The starting design was a nanobody modelled against a largely helical face of RecF, a DNA replication and repair protein from Pseudoalteromonas atlantica.

Target: MKLDSVQIRNLRNLQHVTFKPSHGVNFILGINGSGKSSILEAIHYLGFGRSFRTSKHKNVIQNEQESFTVFCECLEDSTTQRLGLSRSINDTVSVSINGIKGNKVSDLVSLLPVQIFTPQSSDILLGAPKLRRKYIDWCLFHVEHSFLTCSNAYSRLLKHNNALCRKQQVGYANPQRVYWTDLLAQYGSELTEFRNAMMTRLIPLITSNLAQFLPEFCVEISYYRGWEKGLELNEALTKSADRDYKNGYISVGPHKADVRFKISGKPAQEVLSRGQLRMLVAALQLATTQCLMSYTQKTCIFLLDDVGAELDAAKREVFIDRLLESNTQLFVTAIEEHQLEFIDKYQNKKMFHVEHGQVREES

Starting nanobody: EVQLVESGGGLVQPGRSLTLSCAASGFTFSEYDYSWYRQAPGKQRELVALIYGGSTLYADSVKGRFTISRDNAKNSIYLQMNSLRPEDTALYYCAAETVDWFSGTESTDYWGQGTQVTVSS

Co-folded model of the target and the binder:
Amino acid sequence: MKLDSVQIRNLRNLQHVTFKPSHGVNFILGINGSGKSSILEAIHYLGFGRSFRTSKHKNVIQNEQESFTVFCECLEDSTTQRLGLSRSINDTVSVSINGIKGNKVSDLVSLLPVQIFTPQSSDILLGAPKLRRKYIDWCLFHVEHSFLTCSNAYSRLLKHNNALCRKQQVGYANPQRVYWTDLLAQYGSELTEFRNAMMTRLIPLITSNLAQFLPEFCVEISYYRGWEKGLELNEALTKSADRDYKNGYISVGPHKADVRFKISGKPAQEVLSRGQLRMLVAALQLATTQCLMSYTQKTCIFLLDDVGAELDAAKREVFIDRLLESNTQLFVTAIEEHQLEFIDKYQNKKMFHVEHGQVREES
Amino acid sequence: EVQLVESGGGLVQPGRSLTLSCAASGFTFSEYDYSWYRQAPGKQRELVALIYGGSTLYADSVKGRFTISRDNAKNSIYLQMNSLRPEDTALYYCAAETVDWFSGTESTDYWGQGTQVTVSS
């Protein structure tokens, strides 16, 4: 779905903002502190149910307000859809889909695939394995119907099995622990099958994109499933059981998985400069956008925060061109108009100016 | 404030049925997954049933006899207990948790105070 209109209420410095974006590329200009990143945060909230800037929902609500609200109208198969999310100080969430309330956040976010590229996006490569697992899992969530149910079951079973490990650690054995560990292995194996299949789809796309963004490097991409090769997951859980009971947690499984990027046998993050790491991240996010289009025909909404940061102009232009070719609706923030001189070639575009939390479309 | 209030417990004969209810308030009901736990005298609390994303999981000891369900319109969770056995005698707890990797919310356990089920002739 592509956004036809956006309404934002009481989100940071945005008291009441309404604008009608282009289905192509939308440029949002403003000085730091004007509210341009808060517009991206509102759209991101529709696609993730949370902020990319803070984990604390109270920090997103405008001062002295009880809640914030984001509404949009979208086009799907010639039919307008109306989507809304409101979150209050007391963490009450309200999701509306075509005037019907009581929906889950997951129902909303499944309708709006959103990706974001920020100056901090290199954390996918520099950060903990959890961030690389989230990268795969974002694509699985939008492409694989059964993924969310399996992932949630695994997480619940992992929590329960960790609790059983802690009780065994202090001398309390549960007579059903083998039953619960076998269920953990069953869902963990299924989750791993989803991730293996997704990596098989993504690796060729990432490799193709890297030929364009980092032609001077051969990046080797591999998936570590979270336990040793040659064992079934239940065998690995049995092998680690004494250590896990001693330590009070499950130490093997898909919750320990990682995606590894190597150049000449070394971790890519030790070889690449900061600018080159950003190009690797761009190749990764373009690959998930391409995968989404190929398997679902869904429009990705892509948010580029501070386009003037650290991508050279040629690579930036290629990235935007490739995203638009992948049926993407773009929202790009910048501080200064001269950072956007390449945009004259785009026919389906709009320009917006943001000052003191107010948005004006350039005629 | 968050509240989970269980009801429907009581004394029943072996082979009979009971329905437990859990009424939830003070939070967005649809955002949570729900479970039933039980604690028999002198034993540890154990997971009985879990409902998540329209799917269910059951402990081996209750599989085929118990059914967990939810009613989002009434903010309520149910446990239908059929073919009750004396070993099902326990204090039954309702619990609410979040584990959605999209929510950004840490997993938070909310517990009810429990309802007693006693199965004896």
């Amino acid at each position: 779905m592509k956004l036809d209109s956006v309404q934002i209420r009481n989100l940071r410095n945005l008291q009441h903002v309404t604008f009608k974006p282009s289905h192509g590329v939308n440029f949002i200009l403003g000085i730091n502190g004007s509210g341009k990143s808060s517009i991206l945060e509102a759209i991101h909230y529709l696609g993730f149910g949370r902020s990319f800037r803070t984990s604390k929902h109270k920090n997103v609500i405008q001062n002295e307000q009880e809640s914030f609200t984001v509404f949009c109208e979208c086009l799907e198969d010639s039919t307008t859809q109306r989507l809304g999310l409101s979150r209050s100080i007391n963490d009450t969430v309200s999701v509306s889909i075509n005037g019907i309330k009581g929906n889950k956040v997951s129902d909303l976010v499944s309708l709006l695939p959103v990706q974001i590229f920020t100056p901090q996006s290199s954390d996918i490569l520099l950060g903990a394995p959890k961030l690389r697992r989230k990268y795969i899992d974002w694509c699985l969530f939008h492409v694989e119907h059964s993924f969310l149910t399996c992932s949630n079951a695994y997480s619940r079973l992992l929590k329960h099995n960790n609790a059983l490990c802690r009780k065994q650690q202090v001398g309390y054995a549960n007579p059903q622990r083998v039953y619960w560990t076998d269920l953990l292995a069953q869902y963990g194996s299924e989750l791993t099958e989803f991730r293996n299949a997704m990596m098989t789809r993504l690796i060729p796309l990432i490799t193709s994109n890297l030929a364009q963004f980092l032609p001077e490097f051969c990046v080797e991409i591999s998936y570590y499933r979270g336990w040793e090769k040659g064992l079934e997951l239940n065998e690995a859980l049995t092998k680690s059981a004494d250590r896990d009971y001693k330590n009070g947690y499950i130490s093997v499984g898909p919750h320990k998985a990682d995606v590894r990027f190597k150049i000449s046998g070394k971790p890519a993050q030790e070889v690449l400069s900061r600018g080159q790491l950003r190009m690797l991240v761009a190749a990764l996010q373009l690959a998930t956008t391409q995968c989404l289009m190929s398997y679902t025909q869904k429009t990705c909404i892509f948010l580029l925060d501070d386009v003037g940061a650290e991508l050279d102009a040629a690579k930036r232009e290629v990235f935007i061109d490739r995203l638009l070719e992948s049926n993407t609706q773009l929202f790009v923030t910048a501080i200064e108009e001269h950072q956007l001189e390449f945009i004259d070639k785009y026919q389906n575009k709009k320009m917006f100016h943001v000052e003191h939390g107010q948005v004006r479309e350039e005629s | 404030e968050v509240q989970l209030v269980e009801s429907g417990g009581g004394l029943v004969q072996p082979g009979r049925s009971l329905t437990l209810s859990c009424a939830a308030s003070g939070f967005t009901f649809s955002e949570y997954d729900y479970s039933w736990y039980r604690q028999a005298p002198g034993k540890q609390r154990e997971l009985v049933a879990l409902i998540y994303g329209g799917s269910t999981l059951y402990a081996d000891s209750v599989k085929g006899r118990f059914t967990i369900s939810r009613d989002n319109a009434k903010n309520s969770i149910y446990l239908q207990m059929n073919s009750l056995r004396p070993e099902d005698t326990a204090l039954y707890y309702c619990a609410a948790e979040t584990v959605d990797w999209f929510s950004g919310t840490e997993s938070t356990d909310y517990w009810g105070q429990g309802t007693q089920v006693t199965v004896s002739s």

All structures and outcomes here were computed, not measured, and real binding may differ. Numbering is sequential along each chain, not by an antibody scheme.

The binder's CDR3 placed Trp101 and Phe102 on a hydrophobic patch around target Phe141. Binder Asp33, Glu97 and Asp109 formed salt bridges with target Arg156 or Lys159, while CDR2 and the framework covered target Tyr179, Trp180 and Tyr187.

Y58L changed a CDR2 residue whose backbone hydrogen-bonded to target Tyr179. It was predicted to be tolerated, and the start remained the running best. Leucine kept the bond, which presumably did not need the ring.

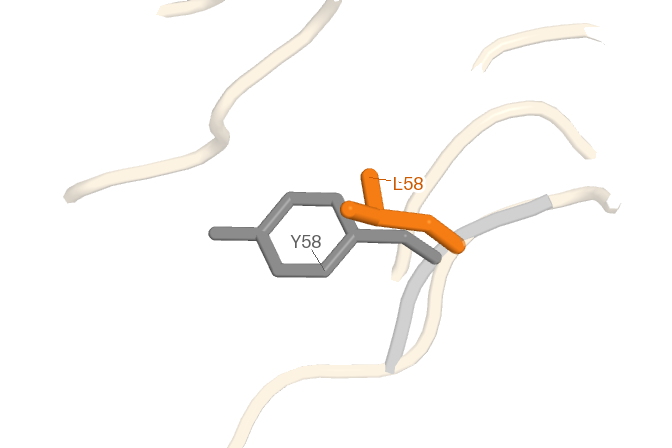
Y58L, with the old side chain gray and the new one orange; target residues, blue in close-ups, are too distant to appear here. Here and below, any dashes link polar atoms that lie close in one sampled model; only those that persist from model to model count as bonds in the text.

S103Q lengthened a CDR3 residue that grazed target Arg50. It came out level in the prediction and was not kept. Glutamine lay against Arg50 and hydrogen-bonded to target Lys134, but binder Trp101 lost target Phe141, perhaps cancelling the gain.

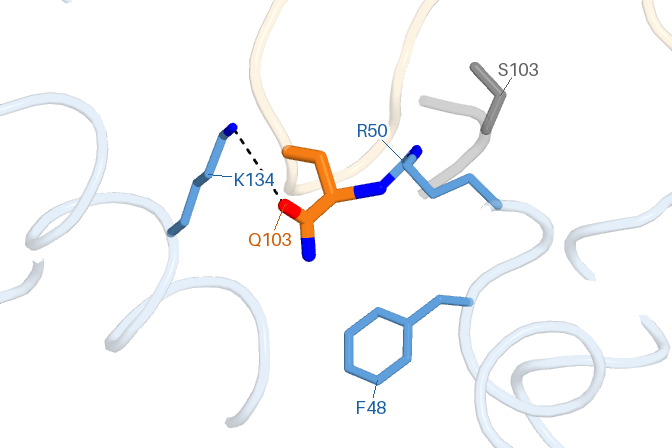
S103Q beside target Phe48, Arg50 and Lys134.

V99Y/D100V/S107D altered CDR3, where Val99 rested on target Ser155 and Arg156, Asp100 had no stable partner and Ser107 brushed Lys159. The predicted effect was negative. The binder could not be placed reliably, so contacts offered no explanation.

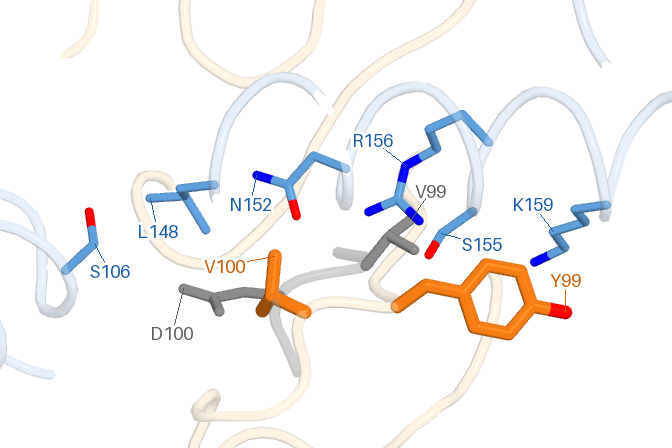
V99Y and D100V, with target residues including Asn152, Ser155 and Arg156.

L50F replaced a CDR2 leucine lying against target Arg156. The variant was more likely to bind, by the model, and became the running best. Phenylalanine met the same arginine, and its flat ring probably suited the positively charged guanidinium group better.

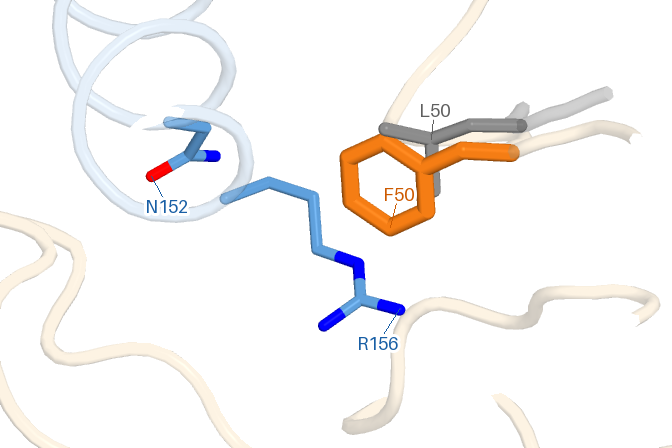
L50F beside target Asn152 and Arg156.

F50L/G54D restored leucine beside target Arg156 and replaced a CDR2 glycine with no lasting contact. It came out behind, with no dependable predicted pose. Losing the ring may have contributed.

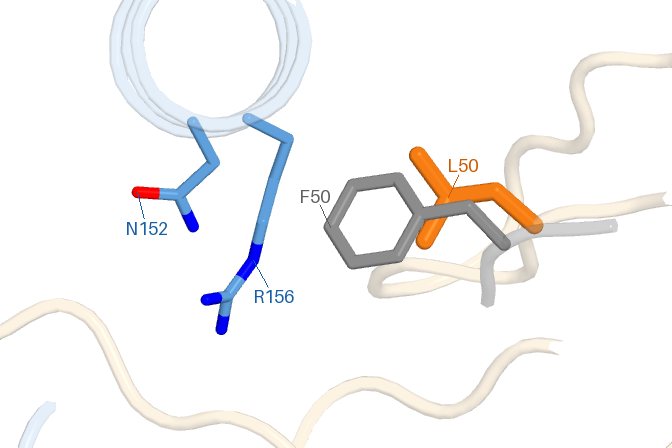
F50L beside target Asn152 and Arg156.

S30N/V99I/F102Y/T105E/E106T spanned two loops. In CDR1, Ser30 skimmed the target's Gly102 loop. In CDR3, Val99 touched target Asn152, Phe102 sat among Phe48, Trp138 and Phe141, Thr105 grazed Lys130, and Glu106 paired with that lysine. The predicted effect was strongly positive, and all five mutations were carried forward. Asn30 hydrogen-bonded to the target's Gly102 backbone, Ile99 kept Asn152, Tyr102 met Phe48, Arg50 and Lys134, Glu105 stayed peripheral, and Thr106 touched Ser155. Binder Asp33 also paired with target Lys104, and the framework gained hydrogen bonds to Gln176. This suggested a better overall fit, with no single mutation responsible on this evidence.

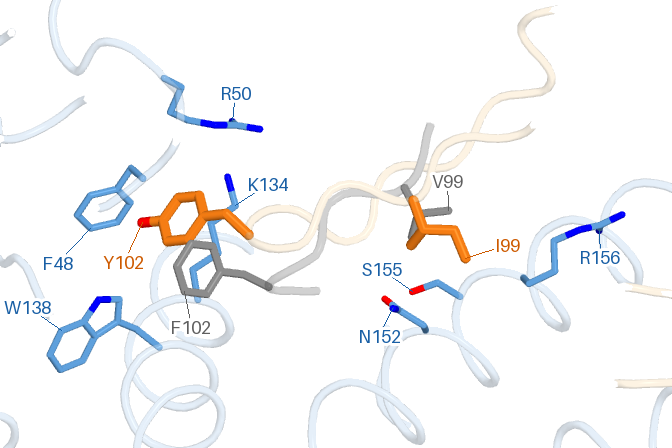
F102Y and V99I, with target residues including Phe48, Lys134 and Asn152.

In T28S/Y32S/E97I/W101V, the two CDR1 residues had made only glancing contacts, whereas Glu97 paired with target Arg156 and Trp101 lay against Phe48, Val109 and Phe141, hydrogen-bonding to the Phe48 backbone. The variant fell far behind in the prediction. Ile97 still touched Arg156 but had no charge, and Val101 met target Val105, Ser106 and Val109. Losing the salt bridge, the large ring or both was the likely cost.

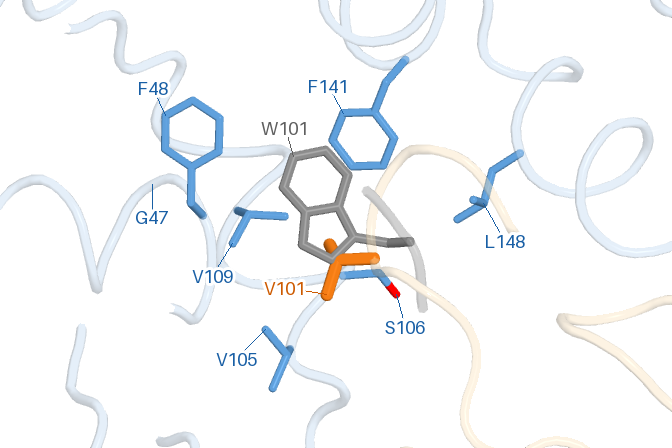
W101V, with target residues including Phe48, Val109 and Phe141.

Y102F/T108D/D109Q changed the tyrosine on target Phe48, a threonine hydrogen-bonded to Lys159 and an aspartate by then unpaired. The predicted effect was neutral, and the running best stood. Phe102 added target Trp138 while Asp108 lost Lys159, possibly an even trade.

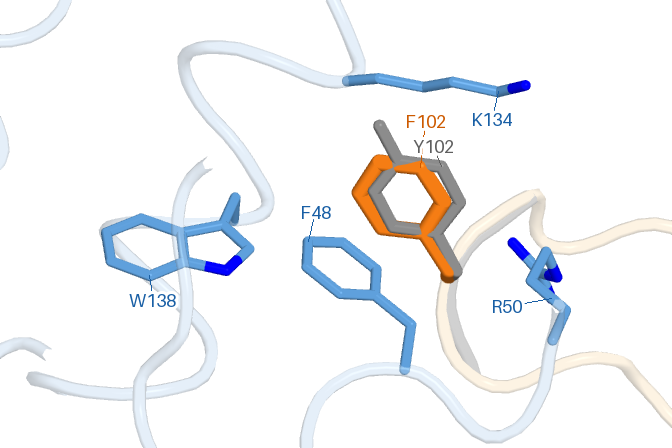
Y102F among target Phe48, Arg50, Lys134 and Trp138.

S55W/A59W/W101D enlarged two CDR2 residues, Ser55 near target Thr149 and Ala59 against Trp180, and replaced the tryptophan on Phe48 and Phe141. It was predicted to be severely damaging, and no reliable pose emerged. A charge in the hydrophobic patch or crowding at CDR2 could have been the cause.

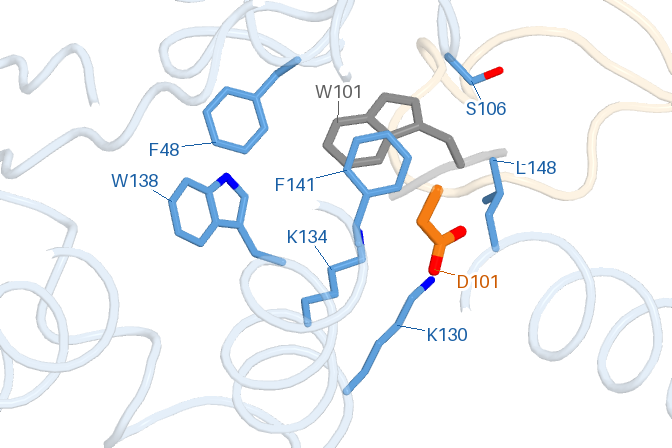
W101D, with target residues including Phe48, Trp138 and Phe141.

G54D/Y102F/S103T/T106V/T108M changed the contact-free Gly54 and four CDR3 residues: Tyr102 on target Phe48, Ser103 near Lys134, Thr106 on Ser155 and Thr108 bonded to Lys159. It came out slightly ahead in the prediction and became the running best. Phe102 reached target Trp138, Thr103 settled against Lys134, and Val106 spread across Ser155, Arg156 and Lys159, with a backbone hydrogen bond to that lysine. Asp54 stayed free and Met108 made only light contact, so closer CDR3 packing may explain the small gain.

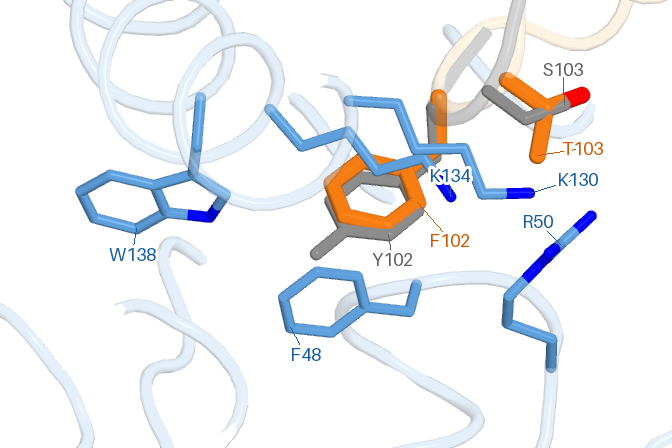
Y102F and S103T, with target residues including Phe48, Lys134 and Trp138.

S35D/E105Q/M108T replaced two residues without steady partners and the methionine skimming target Arg156 and Lys159. This variant was less likely to bind, by the model. Asp35 paired with Arg156 and Thr108 bonded to Lys159, but binder Tyr37, Glu97 and Val106 each lost an interaction with Arg156. The added acid may have disturbed an arginine that was already well held.

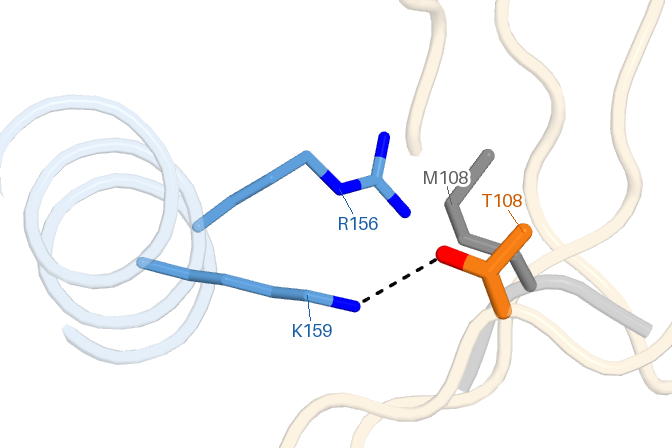
M108T beside target Arg156 and Lys159.

E31D/M108T shortened a CDR1 acid at the edge of the target's Gly102 loop and again replaced the methionine near Lys159. Predicted to be tolerated, it was not adopted. Both new residues remained marginal to the interface, probably why little changed.

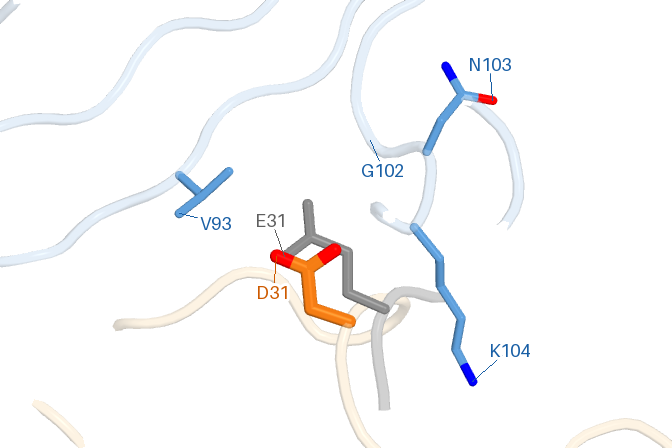
E31D near target Val93, Gly102, Asn103 and Lys104.

F50W/M108T combined that same methionine mutation with enlargement of the ring on target Arg156. The prediction was about level, leaving the running best in place. Trp50 kept Arg156 and added target Ala153, suggesting that either ring could serve.

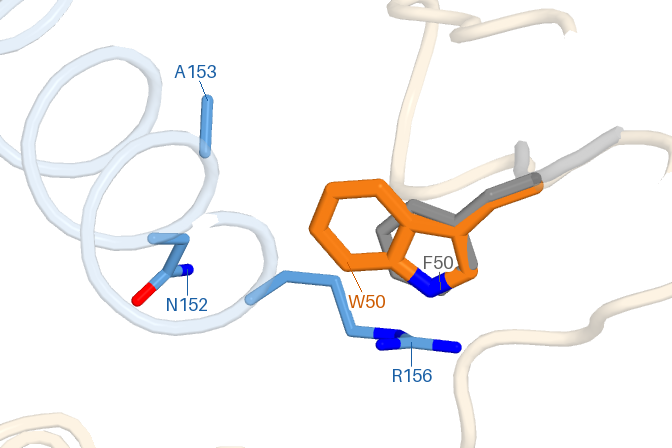
F50W beside target Asn152, Ala153 and Arg156.

D33L/D100Y removed two acids, paired with target Lys104 and Arg50 respectively. The predicted effect was strongly negative. No trustworthy pose was found, although the loss of one or both salt bridges was a plausible reason.

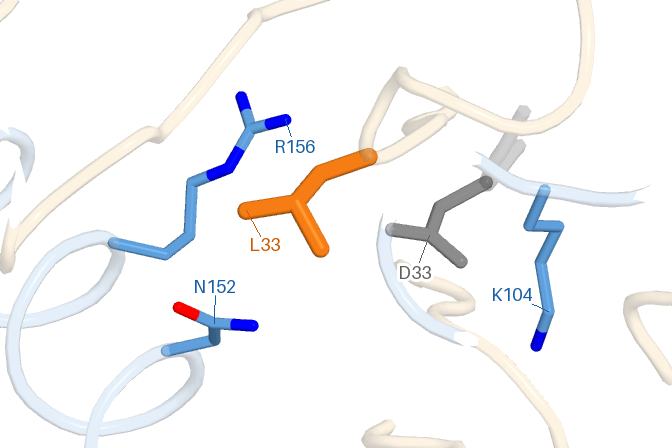
D33L with target Lys104, Asn152 and Arg156.

W101F/T103E shrank the ring on target Phe48, Val109 and Phe141 and replaced the threonine on Lys134. The variant was far less likely to bind, by the model. Phe101 kept Phe141 but shifted toward target Phe147 and Leu148, without the hydrogen bond to Phe48. Glu103 formed salt bridges with target Lys130 and Lys134, which apparently either failed to compensate or helped pull the loop out of place.

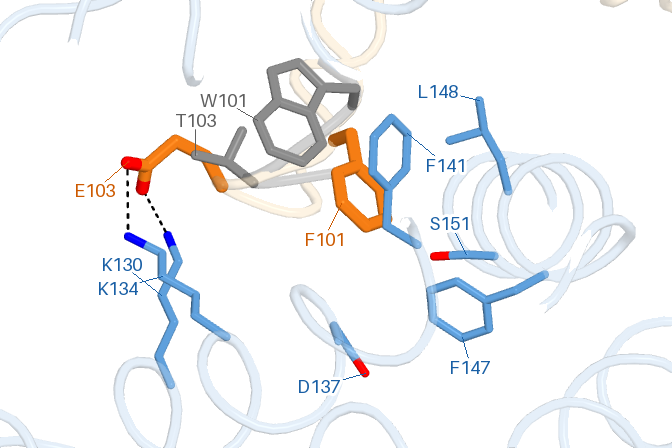
W101F and T103E, with target residues including Lys130, Lys134 and Phe141.

The best design overall carried S30N/L50F/G54D/V99I/S103T/T105E/E106V/T108M. It came out far ahead of the start in the prediction, with a confidently modelled interface.

Final nanobody: EVQLVESGGGLVQPGRSLTLSCAASGFTFNEYDYSWYRQAPGKQRELVAFIYGDSTLYADSVKGRFTISRDNAKNSIYLQMNSLRPEDTALYYCAAETIDWFTGEVSMDYWGQGTQVTVSS

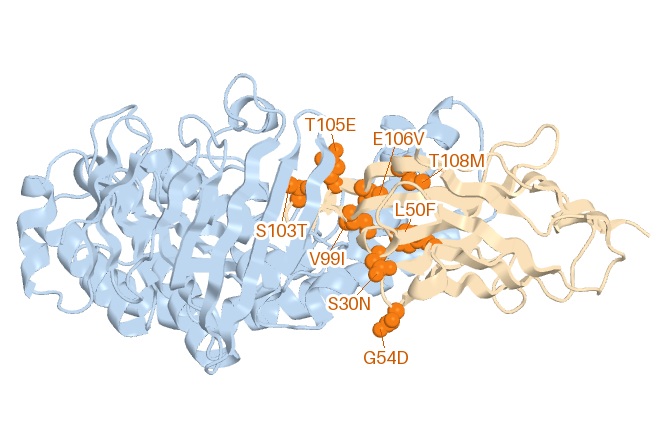
The final complex, with the target pale blue, the binder pale orange and side chains that differ from the start as orange spheres.

Against this target, the predictions favored aromatic CDR3 residues on the hydrophobic patch: tryptophan at binder position 101, and phenylalanine or tyrosine at 102. They favored a ring at position 50 against target Arg156, supported by binder Tyr37 and Glu97, and acids at 33 and 100 facing target Lys104 and Arg50. Binder Leu47, Leu57 and Ala59 supplied nonpolar contact around target Trp180 and Tyr187, while positions 31, 58 and 108 accepted the substitutions in variants that came out level.

The predictions argued against replacing Trp101, stripping the paired acids or adding another acid at position 35 beside target Arg156, though each of these mutations was tried only alongside others.